Minibinder variants against a bacterial DUF559 domain-containing protein

The target is a bacterial DUF559 domain-containing protein, with the sequence: MAWKYEKPQLKNMARSLRSNMTDAERKLWSELRGKKINNLQFYRQRPIGRYIVDFYCPKKNLVIEIDGGQHYEDMAIKLDEKRTNYLKEEFNLRILRFTNLEVLKNIEGVIIRLIEETK

The starting binder is: MNKNKSWKERYEELIKELKKIAKEDPEFAKFQIEVLKFGQSEEEMLYILDILEEEAEDLLKKIKKEKQ

The two are predicted to dock like this:
């Protein structure tokens, strides 16, 4: 599998090392790790191009992202679209997004959808 | 994962684990090795090792369970 990494993105990741996983990220990772979903390997915190994605499954070309506690302006929404378009167009990836609330309050629904999307 | 060791010792131990994993899942091992090449400083390598060690440990435990 050929991946193109941009070195400056790892430098930015190292600066964010002090950031703990959010409760939602930890909860979802506990359900993804160990090939629990359709026996597929998920990875976390992966640089893909110029972005670092929350969770990644290469066999299904799938990125999962959790919207972190956002009070987004219109500019932030446009940046999310730019990120999504970049990942789709440059890397042929599907992006599934869940809110913190969905993960924390309806993990069962999240898992059902992930099972359906990774068949 | 032994977080009390130096990053160089942790790196070498992870490589040994990835060689074991490669017998069962060579694509996993290859991907992890490529990500390890991204570390250019101790800080970057520690971040990478924290993540990769957990992923490798999970897979090794699953492989061992499936063989029993």
């Amino acid at each position: 599998m050929a991946w193109k990494y941009e070195k400056p993105q790892l430098k930015n990741m190292a600066r964010s090392l002090r950031s703990n996983m959010t409760d939602a990220e930890r909860k979802l990772w506990s359900e993804l790790r160990g090939k629990k979903i359709n026996n597929l390997q998920f990875y976390r915190q992966r640089p893909i191009g110029r972005y670092i994605v929350d969770f990644y499954c290469p066999k299904k070309n799938l990125v999962i992202e959790i919207d972190g506690g956002q009070h987004y302006e219109d500019m932030a929404i446009k940046l999310d679209e730019k990120r999504t378009n970049y990942l789709k167009e440059e890397f042929n990836l599907r992006i599934l997004r869940f809110t913190n609330l969905e993960v924390l309050k309806n993990i069962e629904g999240v898992i059902i959808r992930l099972i359906e999307e990774t068949k | 994962m032994n977080k009390n060791k130096s990053w160089k010792e942790r790196y070498e131990e992870l490589i040994k684990e990835l060689k074991k994993i490669a017998k069962e899942d060579p694509e996993f091992a290859k991907f992890q090795i490529e990500v390890l090449k991204f570390g250019q400083s101790e800080e970057e390598m520690l971040y990478i090792l924290d993540i990769l060690e957990e992923e490798a440990e999970d897979l090794l435990k699953k492989i061992k369970k499936e063989k029993q």

All structures and outcomes here come from a structure prediction model, and none has been measured.

Step 1 makes the changes E44L/I48L in binder helix 3. E44 grazes target L10, K11 and A14, and I48 grazes L10. The pair is predicted to improve binding and gives the new working design. L44 packs against target M13 and L17, L48 just reaches M13, and binder E43 gains contact with L17. Leucine may suit this nonpolar helix face, though neither change is tested alone.

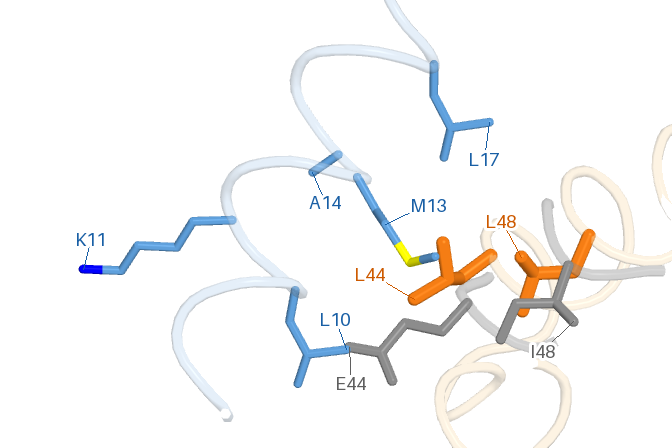
E44L/I48L beside target L10, M13 and L17, with old side chains gray, new ones orange and target residues blue. The close-ups each come from a single predicted structure, whose polar contacts are dashed; the text follows the consensus of the predictions, so the two can differ.

Step 2 tries F38L/I51S. Binder F38 rests on target Y5, L10, M13 and P47, and I51 on R44 and Q45. The variant is far inferior by the score and is dropped. It has no reliable pose, perhaps because shrinking both side chains removes too much nonpolar packing.

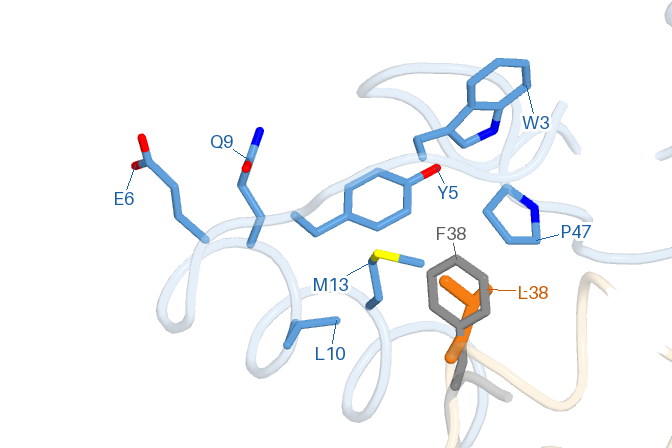
F38L among target Y5, L10, M13 and P47.

Step 3 is L44G/Y47R/L59Y. Binder L44 contacts target M13 and L17, Y47 lies on L17 and hydrogen bonds to Q45, and L59 skims K35 and Q41. Predicted binding is worse, so the working design stands. The pose shifts, with R47 bonding to the target's L17 backbone and touching S19, while G44 and Y59 hold no steady contact. Glycine may also loosen the helix.

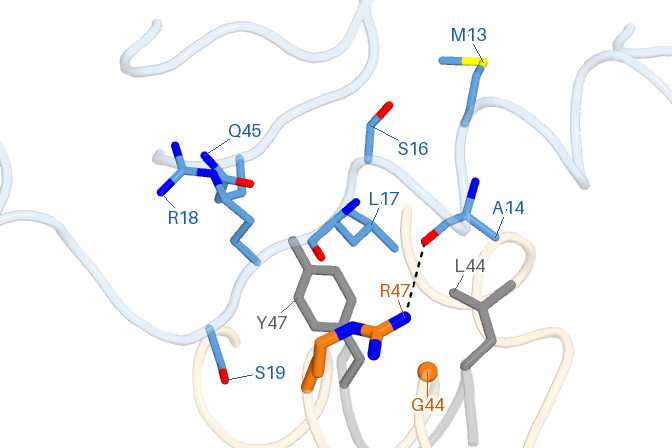
L44G/Y47R near target M13, L17, S19 and Q45.

Step 4 combines E27T/L48M/D58E. Binder E27 and L48 brush target M1 and M13 respectively, and D58 forms a salt bridge with target R33. The set is predicted to be very harmful and is discarded. The binder cannot be placed confidently. A longer acid might fit R33 poorly, but the three effects cannot be separated.

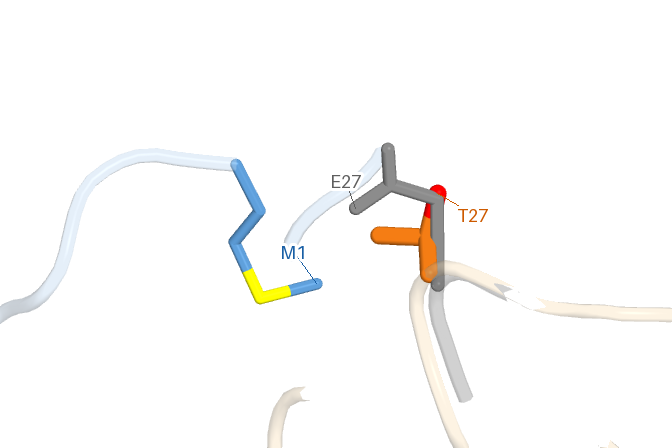
E27T near target M1, overlaid on the earlier pose.

Step 5 introduces Q40P/Y47R/L48I. Binder Q40, in a loop, grazes target L10, L48 grazes M13, and Y47 touches L17 and bonds to Q45. The changes are predicted to impair binding severely and are not kept. No dependable pose emerges. Proline may constrain the loop, adding to the loss of the tyrosine contacts.

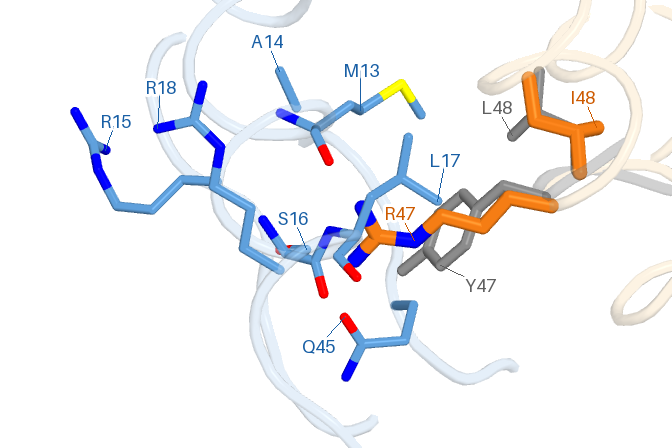
Y47R/L48I laid onto the earlier pose, near target M13, L17 and Q45.

Step 6 is V35F, in binder helix 2, where the valine only just reaches target R46. This variant is predicted to bind better and becomes the working design. F35 packs against target M13, R46 and P47, so the ring probably fills space between the target's helix and strand that valine leaves open.

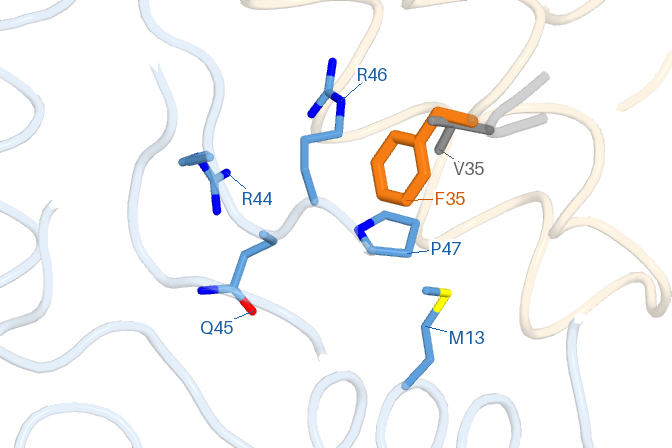
V35F beside target M13, R46 and P47.

Step 7 tests L44Q/L59V. Binder L44 now sits on target L10 and M13, and L59 on K35. The result is inferior by the score and is set aside. Both new residues make only glancing contacts, and binder D25 loses its salt bridge to target K35. Reduced packing at either site could be responsible.

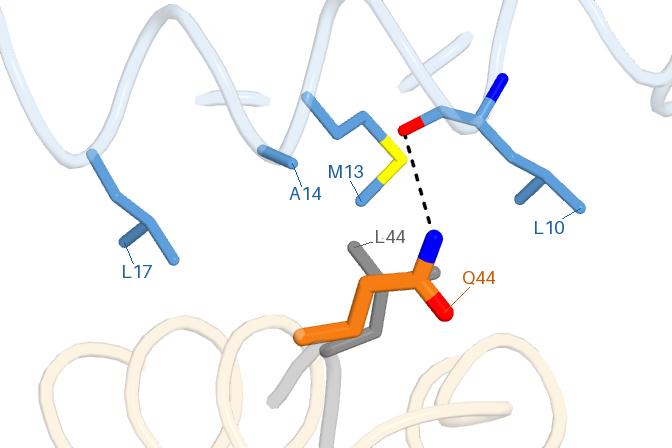
L44Q near target L10, M13, A14 and L17.

Step 8 makes K37V, at a helix 2 position with no steady target contact. Predicted binding is much worse, and K37 stays. The pose becomes uncertain, which the contacts do not explain. Valine's low helix propensity is one possible cause.

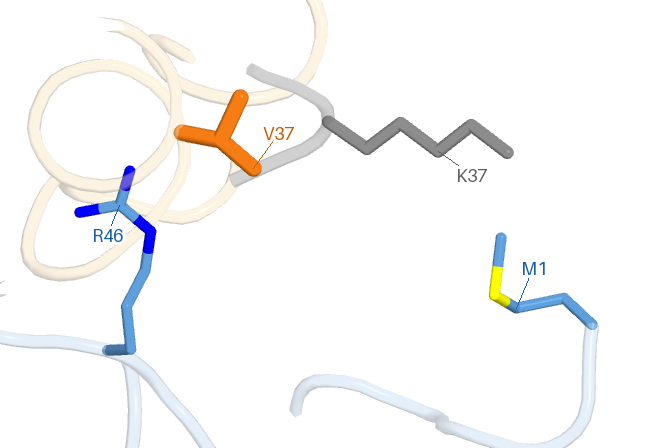
K37V on the earlier pose, with target M1 and R46.

Step 9 pairs F38V/L48I. Binder F38 lies against target Y5, M13 and P47, while L48 brushes M13. The pair is predicted to be harmless but brings no clear gain, and is not carried forward. V38 contacts target W3, Y5 and M13, and I48 has no steady partner. Binder F31 and E34 also pick up target W3, which may offset the missing ring.

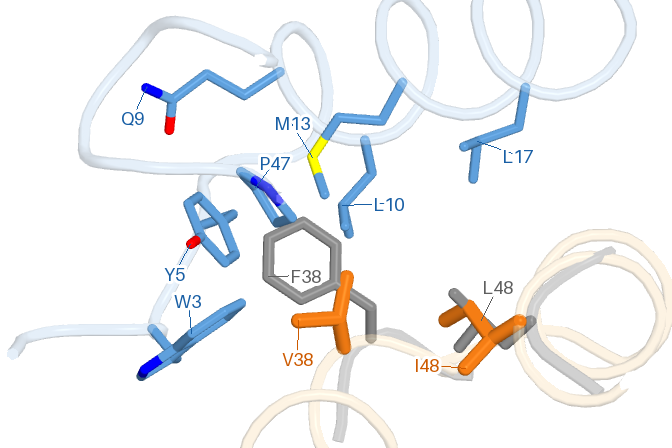
F38V/L48I among target W3, Y5, M13 and P47.

Step 10 is F38W/E54N. Binder F38 has the same partners, while E54 hydrogen bonds to target W29 and forms salt bridges with R33 and R44. By the score this is far inferior, and it is dropped. There is no trustworthy pose. Neutral asparagine cannot keep the salt bridges, and tryptophan may be too bulky.

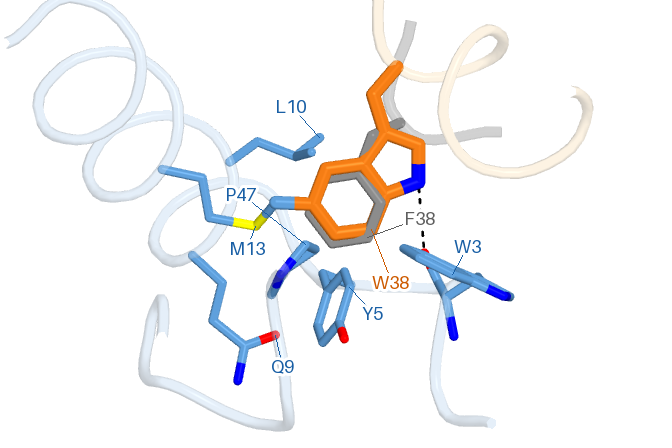
F38W beside target Y5, M13 and P47.

Step 11 tries F31Q alone. Binder F31 packs against target Y43, R46 and Y56. The change is predicted to impair binding greatly and is not adopted. With no reliable pose, the inference is only that glutamine substitutes poorly for the ring on this largely aromatic patch.

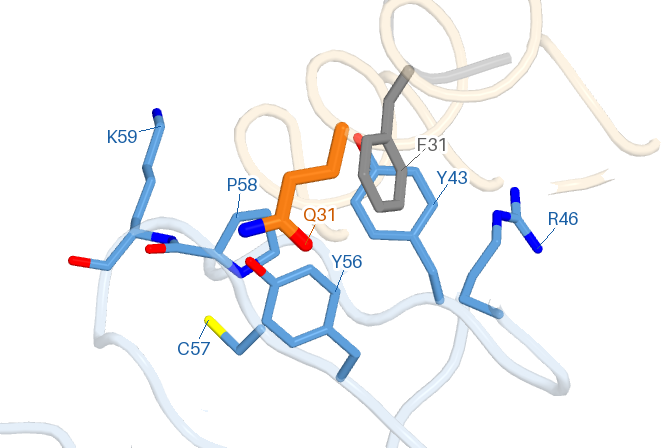
F31Q overlaid on the earlier pose, with target Y43, R46 and Y56.

Step 12 makes F28H, where the binder's phenylalanine rests on target Q41 and Y43. This is predicted to be very harmful, so F28 remains. The model no longer settles on a placement, suggesting that the site needs a more hydrophobic side chain than histidine.

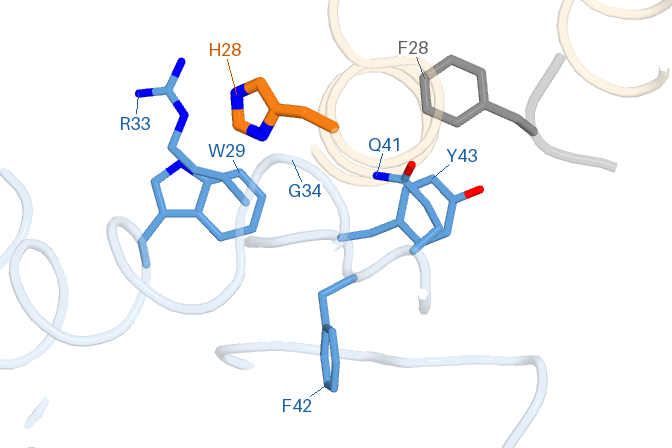
F28H near target Q41 and Y43, shown on the earlier pose.

Step 13 combines F38I/E55F/D58N. Binder F38 touches target Y5, M13 and P47, and D58 pairs with R33. Binder E55 lies on target W29 and Y43, bonds to the R44 backbone and forms a salt bridge with R46. The variant is predicted to bind far worse and is discarded. Its pose is unresolved, plausibly because two acids facing arginines are removed together.

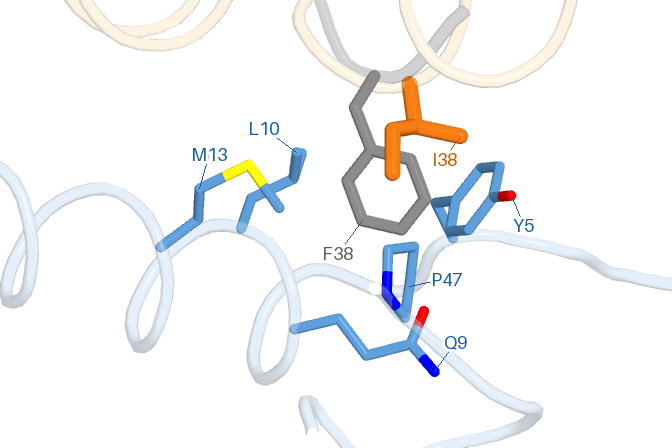
F38I on the earlier pose, near target Y5, M13 and P47.

Step 14 is F38I/Q40Y/L59D. Binder F38 again starts on target Y5, M13 and P47, with Q40 grazing L10 and L59 against K35. The set is inferior by the score, leaving the working design unchanged. In a shifted pose, Y40 takes over target Y5 and P47, I38 moves to W3, and D59 skims Q41. Binder F31 loses target R46 and E55 loses W29, which may outweigh the new packing.

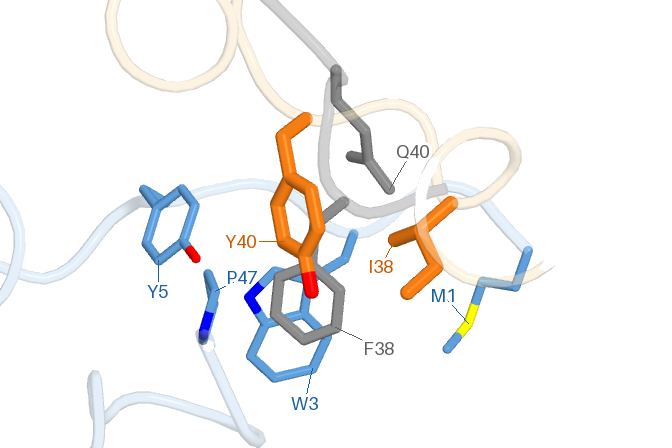
F38I/Q40Y with target W3, Y5 and P47, the old binder laid onto the new pose.

Step 15 applies L44E/Y47R/K62V. Binder L44 contacts target L10 and M13, Y47 covers M13, S16 and L17 and bonds to Q45, and K62 touches K35. Together the changes are predicted to be helpful, and all enter the working design. E44 meets target A14, R47 bonds to the R15 backbone, and V62 rests on G34. Binder F35 and L48 also gain target L17, and D50 bonds to S19. These added contacts may explain why Y47R fares differently here than in steps 3 and 5, but no single change can be credited.

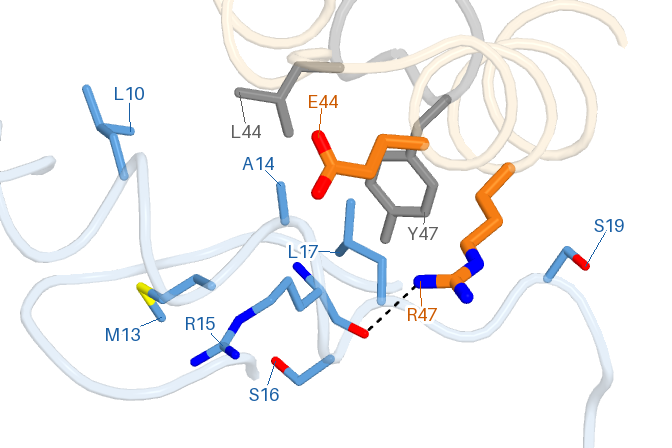
L44E/Y47R beside target M13, A14, R15 and L17.

Step 16 tests F31N/R47Y. Binder F31 lies against target W3, Y43, R46 and Y56, and R47 bonds to the R15 backbone. The variant is superior by the score and becomes the working design. N31 keeps target Y43 and hydrogen bonds to R46, as binder Q32 loses its own bond there. Y47 regains target M13, S16, L17 and Q45. The shorter amide may fit where glutamine does not, or the restored tyrosine may outweigh a cost at position 31.

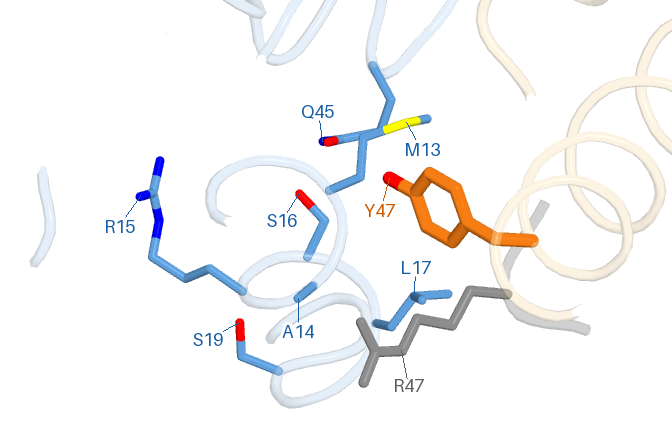
R47Y among target M13, S16, L17 and Q45.

Step 17 makes E43R/E55R. Binder E43 touches target L17, and E55 engages W29, Y43, R44 and R46. The pair is predicted to impair binding sharply and is not kept. No confident placement results. Repulsion between the new R55 and target R46 is a likely contributor.

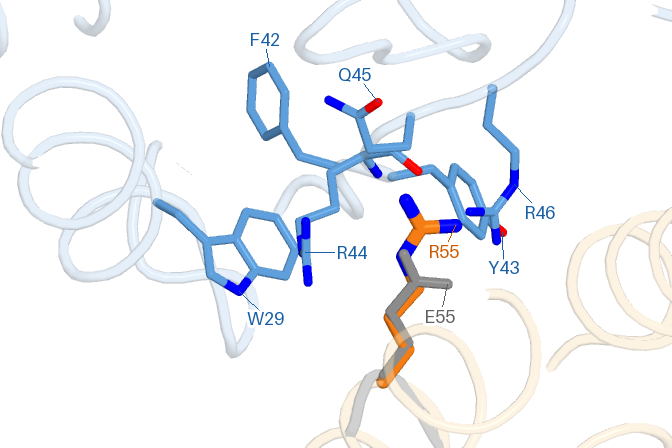
E55R overlaid on the earlier pose, with target W29, Y43, R44 and R46.

The best design is the one from step 16. It differs from the start by F31N/V35F/I48L/K62V, is far superior to it by the score, and has a confidently predicted interface. Its sequence is: MNKNKSWKERYEELIKELKKIAKEDPEFAKNQIEFLKFGQSEEEMLYLLDILEEEAEDLLKVIKKEKQ

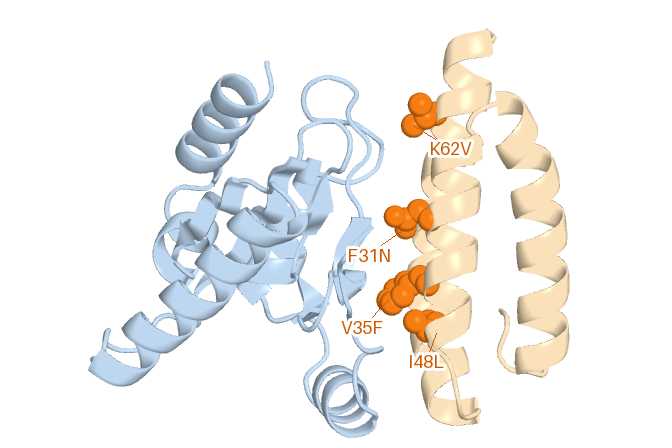
The final complex, with the target pale blue, the binder pale orange and side chains that differ from the start as orange spheres.

The predictions favor a binder that combines hydrophobic packing with a row of acids. On helix 2, they favor phenylalanine at 28, against target Q41 and Y43, and at 35, against R46 and P47, each supported by a single change. Position 31 accepts phenylalanine, or asparagine alongside Y47. Position 38 keeps phenylalanine, with valine tolerated in one pairing. On helix 3, Y47 and L48 cover the target helix around M13, I51 lies on R44 and Q45, and V62 meets G34, while position 44 can be leucine or glutamate depending on context. Binder E54, E55 and D58 supply negative charge opposite target R33 and R46, though the evidence for them comes from combined changes. The predictions argue against removing or reversing those charges, against F28H, F31Q and shrinking F38 and I51 together, and against assuming that a residue without target contacts, such as binder K37, is free to change.